# Side-chain replacements in a minibinder for a bacterial formyl transferase N-terminal domain-containing protein

Target sequence: MKMYKIAIVTDEQSWIKPYIERLERDLRSMGHTVVCRYDFDTENSYDFVFLLSYQEIIKKEWLCLNRHNLVVHESDLPQGKGWSPLTWQILEGKSQITITLFEADEHVDAGKIYLQKKMCFDGTELIDELRRVQGETTHALCTAFVQDYPDILRTARKQVGEESFYPRRRAKDSRLDLDRTIREQINLFRVVDNDRYPAFFEWMGYRYYLKISREKEDLL

Starting binder sequence: MIDDEGFSRQFMDAIRALYDQKGYTEEELVERLREEVAEDDPDDEDDRRFRRQFDAFLAWRAARRR

Backbone model:
Amino acid sequence: MKMYKIAIVTDEQSWIKPYIERLERDLRSMGHTVVCRYDFDTENSYDFVFLLSYQEIIKKEWLCLNRHNLVVHESDLPQGKGWSPLTWQILEGKSQITITLFEADEHVDAGKIYLQKKMCFDGTELIDELRRVQGETTHALCTAFVQDYPDILRTARKQVGEESFYPRRRAKDSRLDLDRTIREQINLFRVVDNDRYPAFFEWMGYRYYLKISREKEDLL
Amino acid sequence: MIDDEGFSRQFMDAIRALYDQKGYTEEELVERLREEVAEDDPDDEDDRRFRRQFDAFLAWRAARRR
């Protein structure tokens, strides 16, 4: 029955914002004091700070203000450190993707792991469904940490094993190869954002943008 | 994230892991990143964020030459 002081720090422009708002409401309904912010708070101390889709610089001395600074990353750490881990794993053809809640550390994606869950995909999902699963699973991980604290600290573990890193993705990475089939490039279509970074190709001096959608067929 | 020293080390570690097999020096890696940032979209928020992170790293690097 202990109540905690919690901050959720996110990006105001992120697709994850509705899931953050639901997380904020649910944590408040459990009796916690919760604020949602778009910058790291250097003037107050919290029991928990959840850094969700937040990529701005955080100084080491700021981490000491809070009992726990918590991050969610969409890989089986220490594998898949770096940028866009969910996107890269879908591009690699993975159907089960681990998502990890861990302690922020001075080294990128390196802190103690508290919780992991697997997200399962059947290969047909487009970006909106990928985002929905990620957002719902992020909500579940954060809720579980708060509910199981402090007992969850007993199962915390250091990351062990071989590291790997995913590079930054840019809008040009949505370029289609005209010499490859749609089937060979389907996972690129699954990860593009039709509005922000649509799939495109160049032909005869023009750039063509594609928008992809899906509809379930009734006949089968 | 990390204080100025910690942040720049983390940034370099991630970037070096991505380019290590190419045998680049730190200076060559930095030059490659400059070329990438020069191609970025100044109106895209993710590209703007990466540029800010890269600029912060360059400032840290310049201040800590020993």

All structures described here were predicted, and each verdict on binding was computed from the modelled interface rather than measured.

## Round 1: Phe50→Leu

Phe50→Leu was predicted to destabilize the complex severely. In the starting design, which served as the first reference, Phe50 in the binder's third helix lay against the target's Trp83 and Arg168. With leucine, the binder could no longer be placed reliably. An aromatic ring offers a broad face to both an indole and a guanidinium group, and a smaller, branched side chain probably could not do the same. Phe50 was kept.

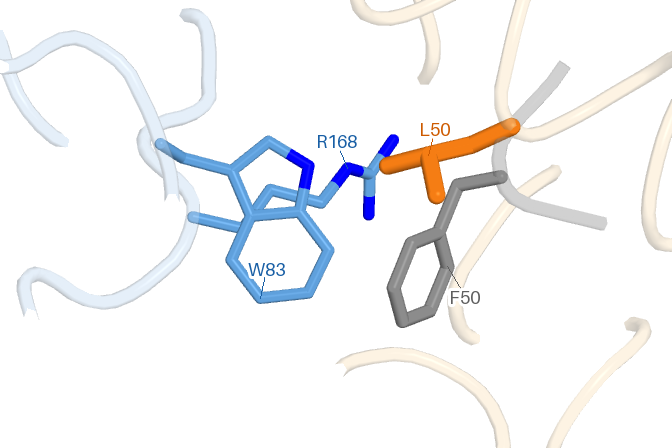
Phe50→Leu beside the target's Trp83 and Arg168, with the old side chain in gray, the new one in orange and target residues in blue. Each close-up shows one of several predicted models, with close polar atoms joined by dashes; some don't hold up in repeat predictions, and the text doesn't count them.

## Round 2: Gln10→Pro/Glu36→Leu

The Gln10→Pro/Glu36→Leu variant was expected to be a far weaker binder. Gln10, in the first helix, had hydrogen-bonded to the backbone of the target's Glu106 and rested against Glu106, His107 and Val108. Glu36, in the second helix, had leaned on the target's Arg170 and hydrogen-bonded to it through the binder's backbone. The variant had no dependable binding mode. Leucine removed a negative charge beside an arginine, but this round could not apportion the loss between the replacements. Neither was adopted.

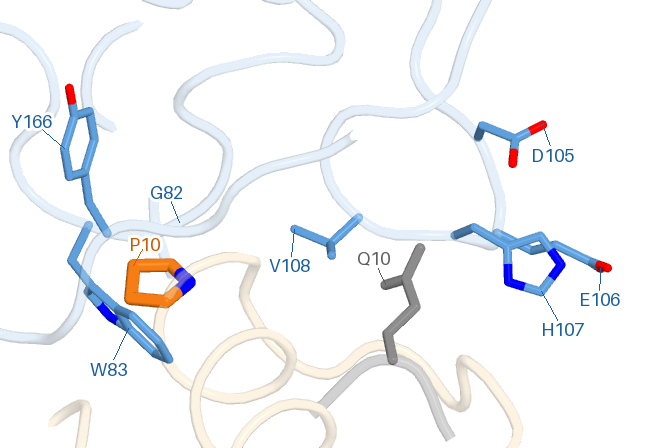
Gln10→Pro, with the variant laid onto the earlier pose, near target residues including Trp83, Glu106, His107 and Val108.

## Round 3: Gln10→Pro/Ala14→Leu

With Gln10→Pro/Ala14→Leu, the binder was predicted to bind much more tightly. It settled into a different position, in which Pro10 sat against the target's Gly82 and Trp83. Leu14 met the target's Trp83 and Phe165, as alanine had, but with a larger nonpolar side chain. The binder's Asp13 gained contact with the target's Lys81 and a hydrogen bond to the Gly82 backbone, while its Glu36 now rested on Arg168 instead of Arg170. The binder's Phe7 and Leu18 left the target's Ile57 and Pro167, respectively.

Better coverage of the aromatic patch was a plausible explanation, although neither replacement could be credited alone. Pro10 was evidently compatible with a good model, which cast suspicion on Leu36 in round 2. This variant became the reference.

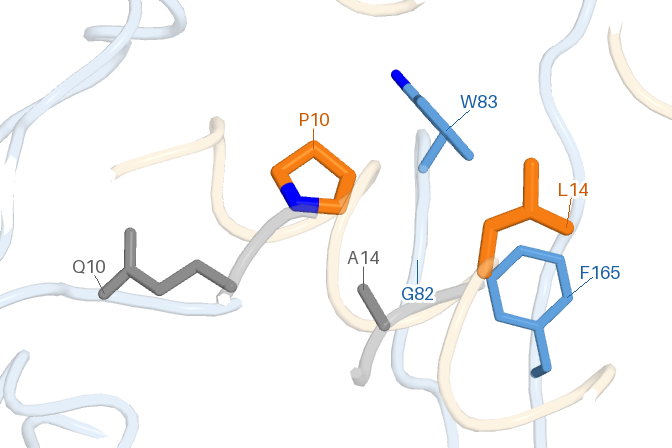
Gln10→Pro/Ala14→Leu at the target's Gly82, Trp83 and Phe165, with the old binder laid onto the new pose.

## Round 4: Gln53→Asn

Gln53→Asn was computed to be unfavorable. In the reference, this third-helix glutamine only grazed the target's Gln55, Glu56 and Ile57, and the shorter asparagine brushed Ile57 alone. Elsewhere, the binder's Arg9 gained a hydrogen bond to the target's His73 and contact with Asp109, while its Glu36 stopped resting on Arg168. Reduced reach may have mattered, but such faint local contacts did not clearly explain the result. Gln53 stayed.

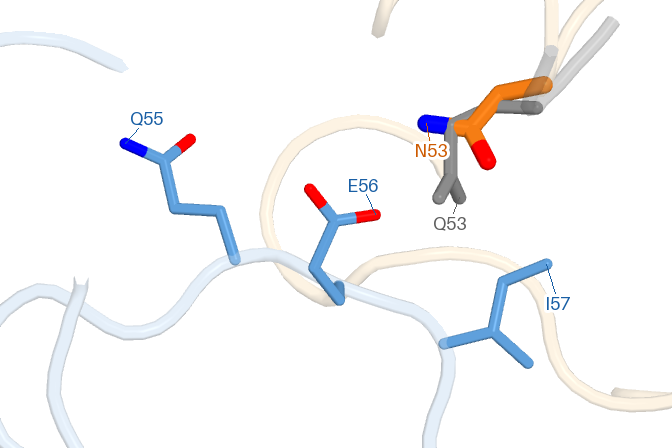
Gln53→Asn near the target's Gln55, Glu56 and Ile57.

## Round 5: Asp4→Glu/Asp13→Tyr

Asp4→Glu/Asp13→Tyr was predicted to weaken binding greatly. Asp4, in a binder loop, had been marginally in touch with the target's Lys60, and glutamate found no lasting partner. In the first helix, Tyr13 spread over the target's Lys81, Gly82, Val108, Asp109 and Phe165 but lacked aspartate's hydrogen bond to the Gly82 backbone. The binder's Pro10 also lost Gly82, and its Glu36 no longer lay against Arg168. The bulky ring may have disturbed a close polar fit, though Glu4 could have contributed. The reference was unchanged.

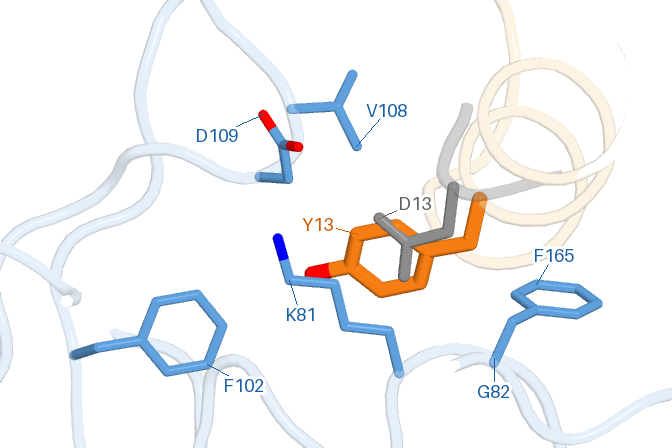
Asp13→Tyr among the target's Lys81, Gly82, Phe102, Val108, Asp109 and Phe165.

## Round 6: Pro10→Phe/Asp13→Glu

A weaker binder was expected from Pro10→Phe/Asp13→Glu. The binder moved on the target, and Phe10 reached beyond Gly82 and Trp83 to the target's Lys81, Val108 and Phe165. Glu13 kept Phe165 but lost Lys81 and the Gly82 hydrogen bond, and its carboxylate approached the target's similarly charged Glu163. The binder's Met1 and Phe11 picked up the target's Ile57 and Trp83, respectively, and its Glu36 slid from Arg168 to Arg170. Added nonpolar contact apparently failed to make up for the poorer polar arrangement, although the replacements were not tested separately. Both were discarded.

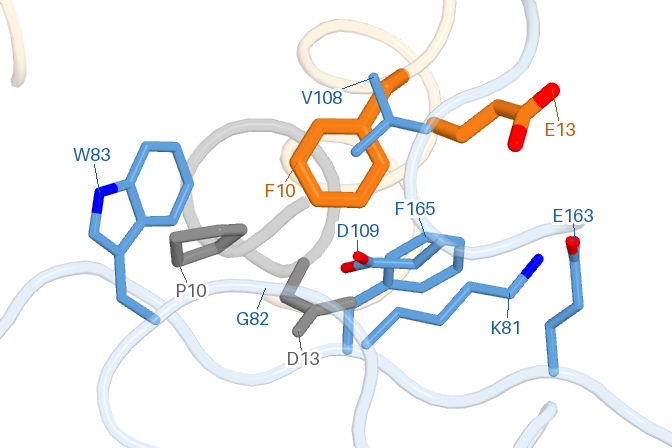
Pro10→Phe/Asp13→Glu near target residues including Lys81, Gly82, Trp83, Glu163 and Phe165, with the old binder laid onto the new pose.

## Round 7: Arg49→Tyr

The Arg49→Tyr variant was predicted to bind more weakly. From the third helix, Arg49 had formed salt bridges with the target's Asp11 and Glu56. Tyrosine preserved contact with the target's Gln55 and Glu56 and added a hydrogen bond to the Gln55 backbone, but it could not pair with the acids as a cation. The binder's Glu45 now lay near the target's Asp11 instead of Glu56, still an encounter of like charges. This acidic patch seemed to need a positive partner, and Arg49 was retained.

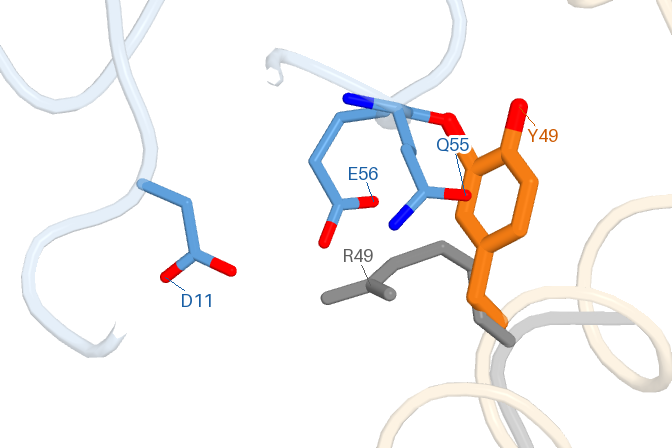
Arg49→Tyr facing the target's Asp11, Gln55 and Glu56.

## Round 8: Arg9→Gln

Arg9→Gln was predicted to destabilize the complex. The first-helix arginine had lain against the target's Phe102, whereas glutamine made only glancing contact with the target's Glu106. A long, cationic side chain suits a site with both an aromatic ring and a nearby acid, so the loss of reach or charge could have been responsible. The reference kept Arg9.

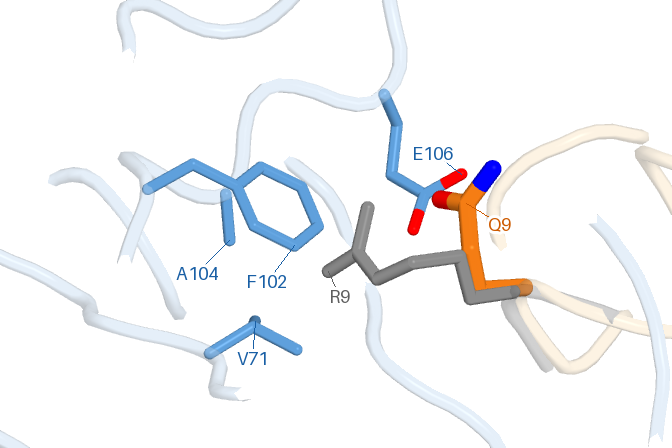
Arg9→Gln near the target's Val71, Phe102, Ala104 and Glu106.

## Round 9: Gly6→Thr/Phe50→Asp

The pair Gly6→Thr/Phe50→Asp was computed to be highly unfavorable. Gly6, in a binder loop, had skimmed the target's Ile57, Ile58 and Lys59, and Phe50 had covered its Trp83 and Arg168. No trustworthy arrangement emerged for the variant. Aspartate could in principle pair with Arg168, but it offered no ring to Trp83. The result agreed with round 1, although threonine might also have crowded the loop or restricted its backbone. Neither replacement was carried forward.

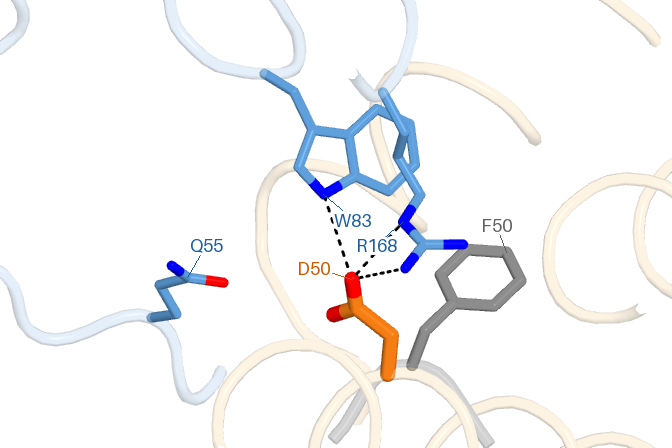
Phe50→Asp near the target's Gln55, Trp83 and Arg168.

## Round 10: Glu36→Trp

Glu36→Trp was expected to give a much weaker binder. In the reference, Glu36 rested on the target's Arg168, formed a salt bridge with it and hydrogen-bonded through its own backbone to Arg170. Tryptophan left the binder's position uncertain. Although indole rings can stack on arginine, this site appeared to prefer a carboxylate, a reading that also fitted the Leu36 variant of round 2. Glu36 remained.

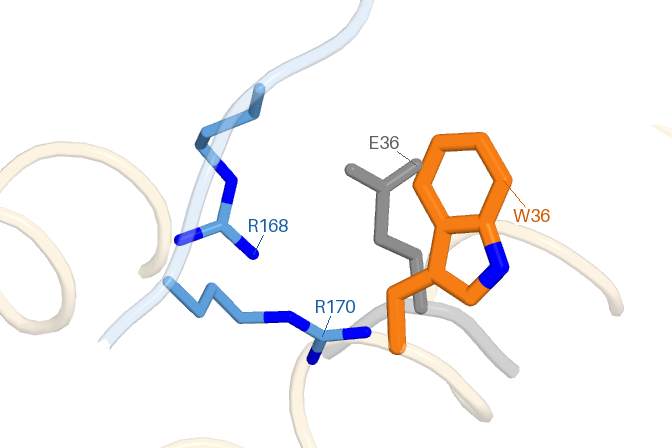
Glu36→Trp beside the target's Arg168 and Arg170.

## Round 11: Met12→Tyr

Weaker binding was predicted for Met12→Tyr. Neither residue at this first-helix position touched the target consistently, yet the binder was repositioned. Its Leu14, Ile15 and Leu18 gained contact with the target's Gly82, Trp83 and Phe165, respectively, while Pro10 left Gly82 and Trp83, and Asp13 left Lys81. The effect was presumably indirect, perhaps arising from altered packing within the binder. Met12 was kept.

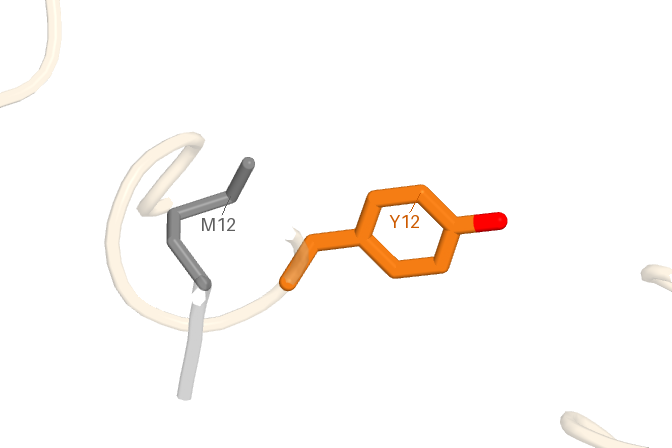
Met12→Tyr, with the old binder laid onto the new pose and no target residue close enough to be drawn.

## Round 12: Arg9→Gln/Asp47→Gly

Together, Arg9→Gln/Asp47→Gly were predicted to destabilize the complex. Gln9 lost arginine's contact with the target's Phe102 and found no stable substitute. In the third helix, glycine abolished Asp47's salt bridge with the target's Arg168, and the binder's Glu36 ceased to lie against that arginine. Glycine also tends to loosen helices. Since Arg9→Gln had been unfavorable alone, any separate cost of Gly47 remained uncertain. The reference stood.

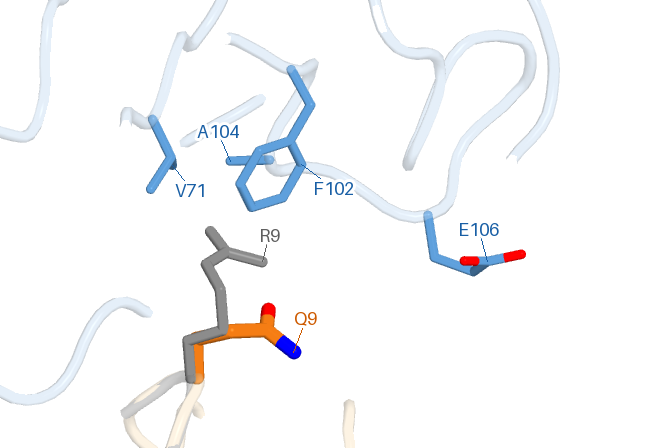
Arg9→Gln, the first replacement of this pair, near the target's Val71, Phe102, Ala104 and Glu106.

## Round 13: Arg16→Asp

Arg16→Asp was computed to be roughly neutral. The first-helix arginine had donated a hydrogen bond to the backbone of the target's Glu106. Aspartate lost this bond and sat near the target's acidic Glu163. Both changes looked costly, so the contacts did not explain the tolerance, though solvent exposure may have softened them. With no gain predicted, Arg16 stayed.

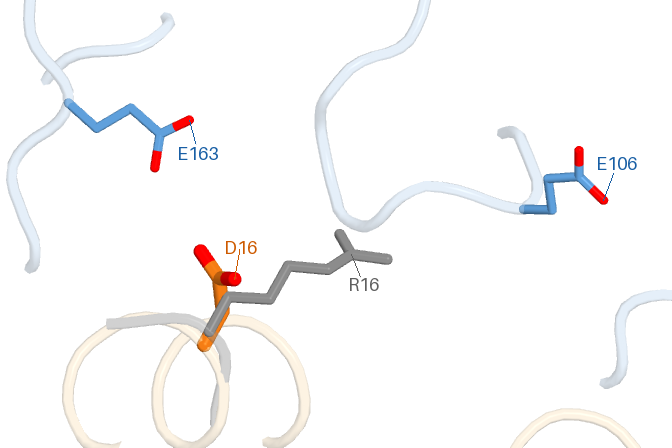
Arg16→Asp near the target's Glu106 and Glu163.

## Round 14: Glu39→Lys

With Glu39→Lys, the binder was predicted to bind more weakly. Glu39, in the second helix, had formed salt bridges with the target's Arg170 and Lys172, and lysine scarcely reached either. The binder's Glu36 also stopped resting on Arg168. Its Arg9 gained a hydrogen bond to the target's His73, and its Glu45 moved clear of Glu56, but these changes apparently did not offset a positive charge facing a basic patch. Glu39 was retained.

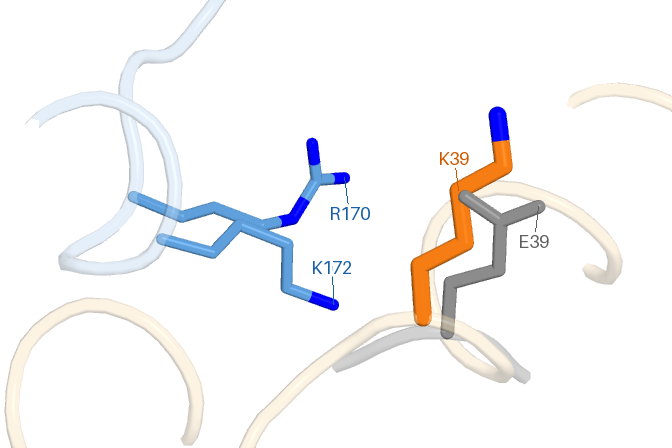
Glu39→Lys opposite the target's Arg170 and Lys172.

## Round 15: Ala17→His

Ala17→His was computed to be favorable. Both residues at this first-helix position lay against the target's Phe165, so the gain involved no new partner. An imidazole ring offers more surface than a methyl group and can interact with an aromatic ring, which may have improved the existing contact. This variant became the reference.

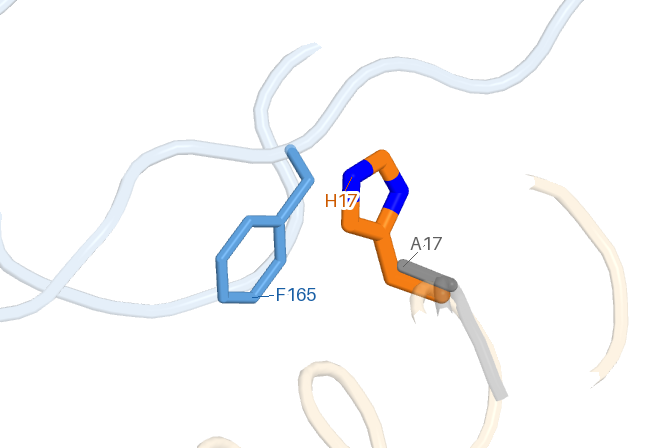
Ala17→His next to the target's Phe165.

## The resulting design

The best design overall carried Gln10→Pro/Ala14→Leu/Ala17→His. It had a confidently modelled interface and was expected to be a far stronger binder than the starting design.

Final binder sequence: MIDDEGFSRPFMDLIRHLYDQKGYTEEELVERLREEVAEDDPDDEDDRRFRRQFDAFLAWRAARRR

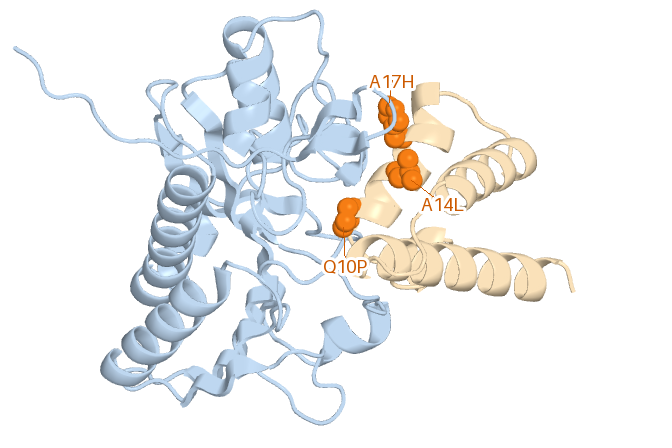
The whole final complex, with the target in pale blue, the binder in pale orange and the side chains that differ from the start as orange spheres.

## What the predictions favored

The predictions favored nonpolar and ring-shaped side chains around the target's Gly82, Trp83 and Phe165, supplied by the binder's Pro10, Leu14 and His17, with an aromatic Phe50 against Trp83 and Arg168. Alongside them, a short Asp13 hydrogen-bonded to the Gly82 backbone. Both variants with a larger residue there fared worse, though each carried another replacement.

Around this patch, the models favored complementary charges. The binder's acidic Glu36, Glu39, Asp40 and Asp47 faced the target's Arg168, Arg170 and Lys172. Its Arg49 and Arg52 served the acidic patch of Asp11 and Glu56, and its Arg9 paired with the target's Glu106 in the final model. Arg16 did too, but that position had tolerated a reversal of charge.

The predictions argued against removing the ring at binder position 50, losing or reversing the charge at positions 9, 36, 39 and 49, shortening Gln53 and enlarging Met12. Added bulk was favored where it built on existing contact with the target's aromatic residues, and disfavored in variants that gave up a salt bridge or the hydrogen bond to Gly82.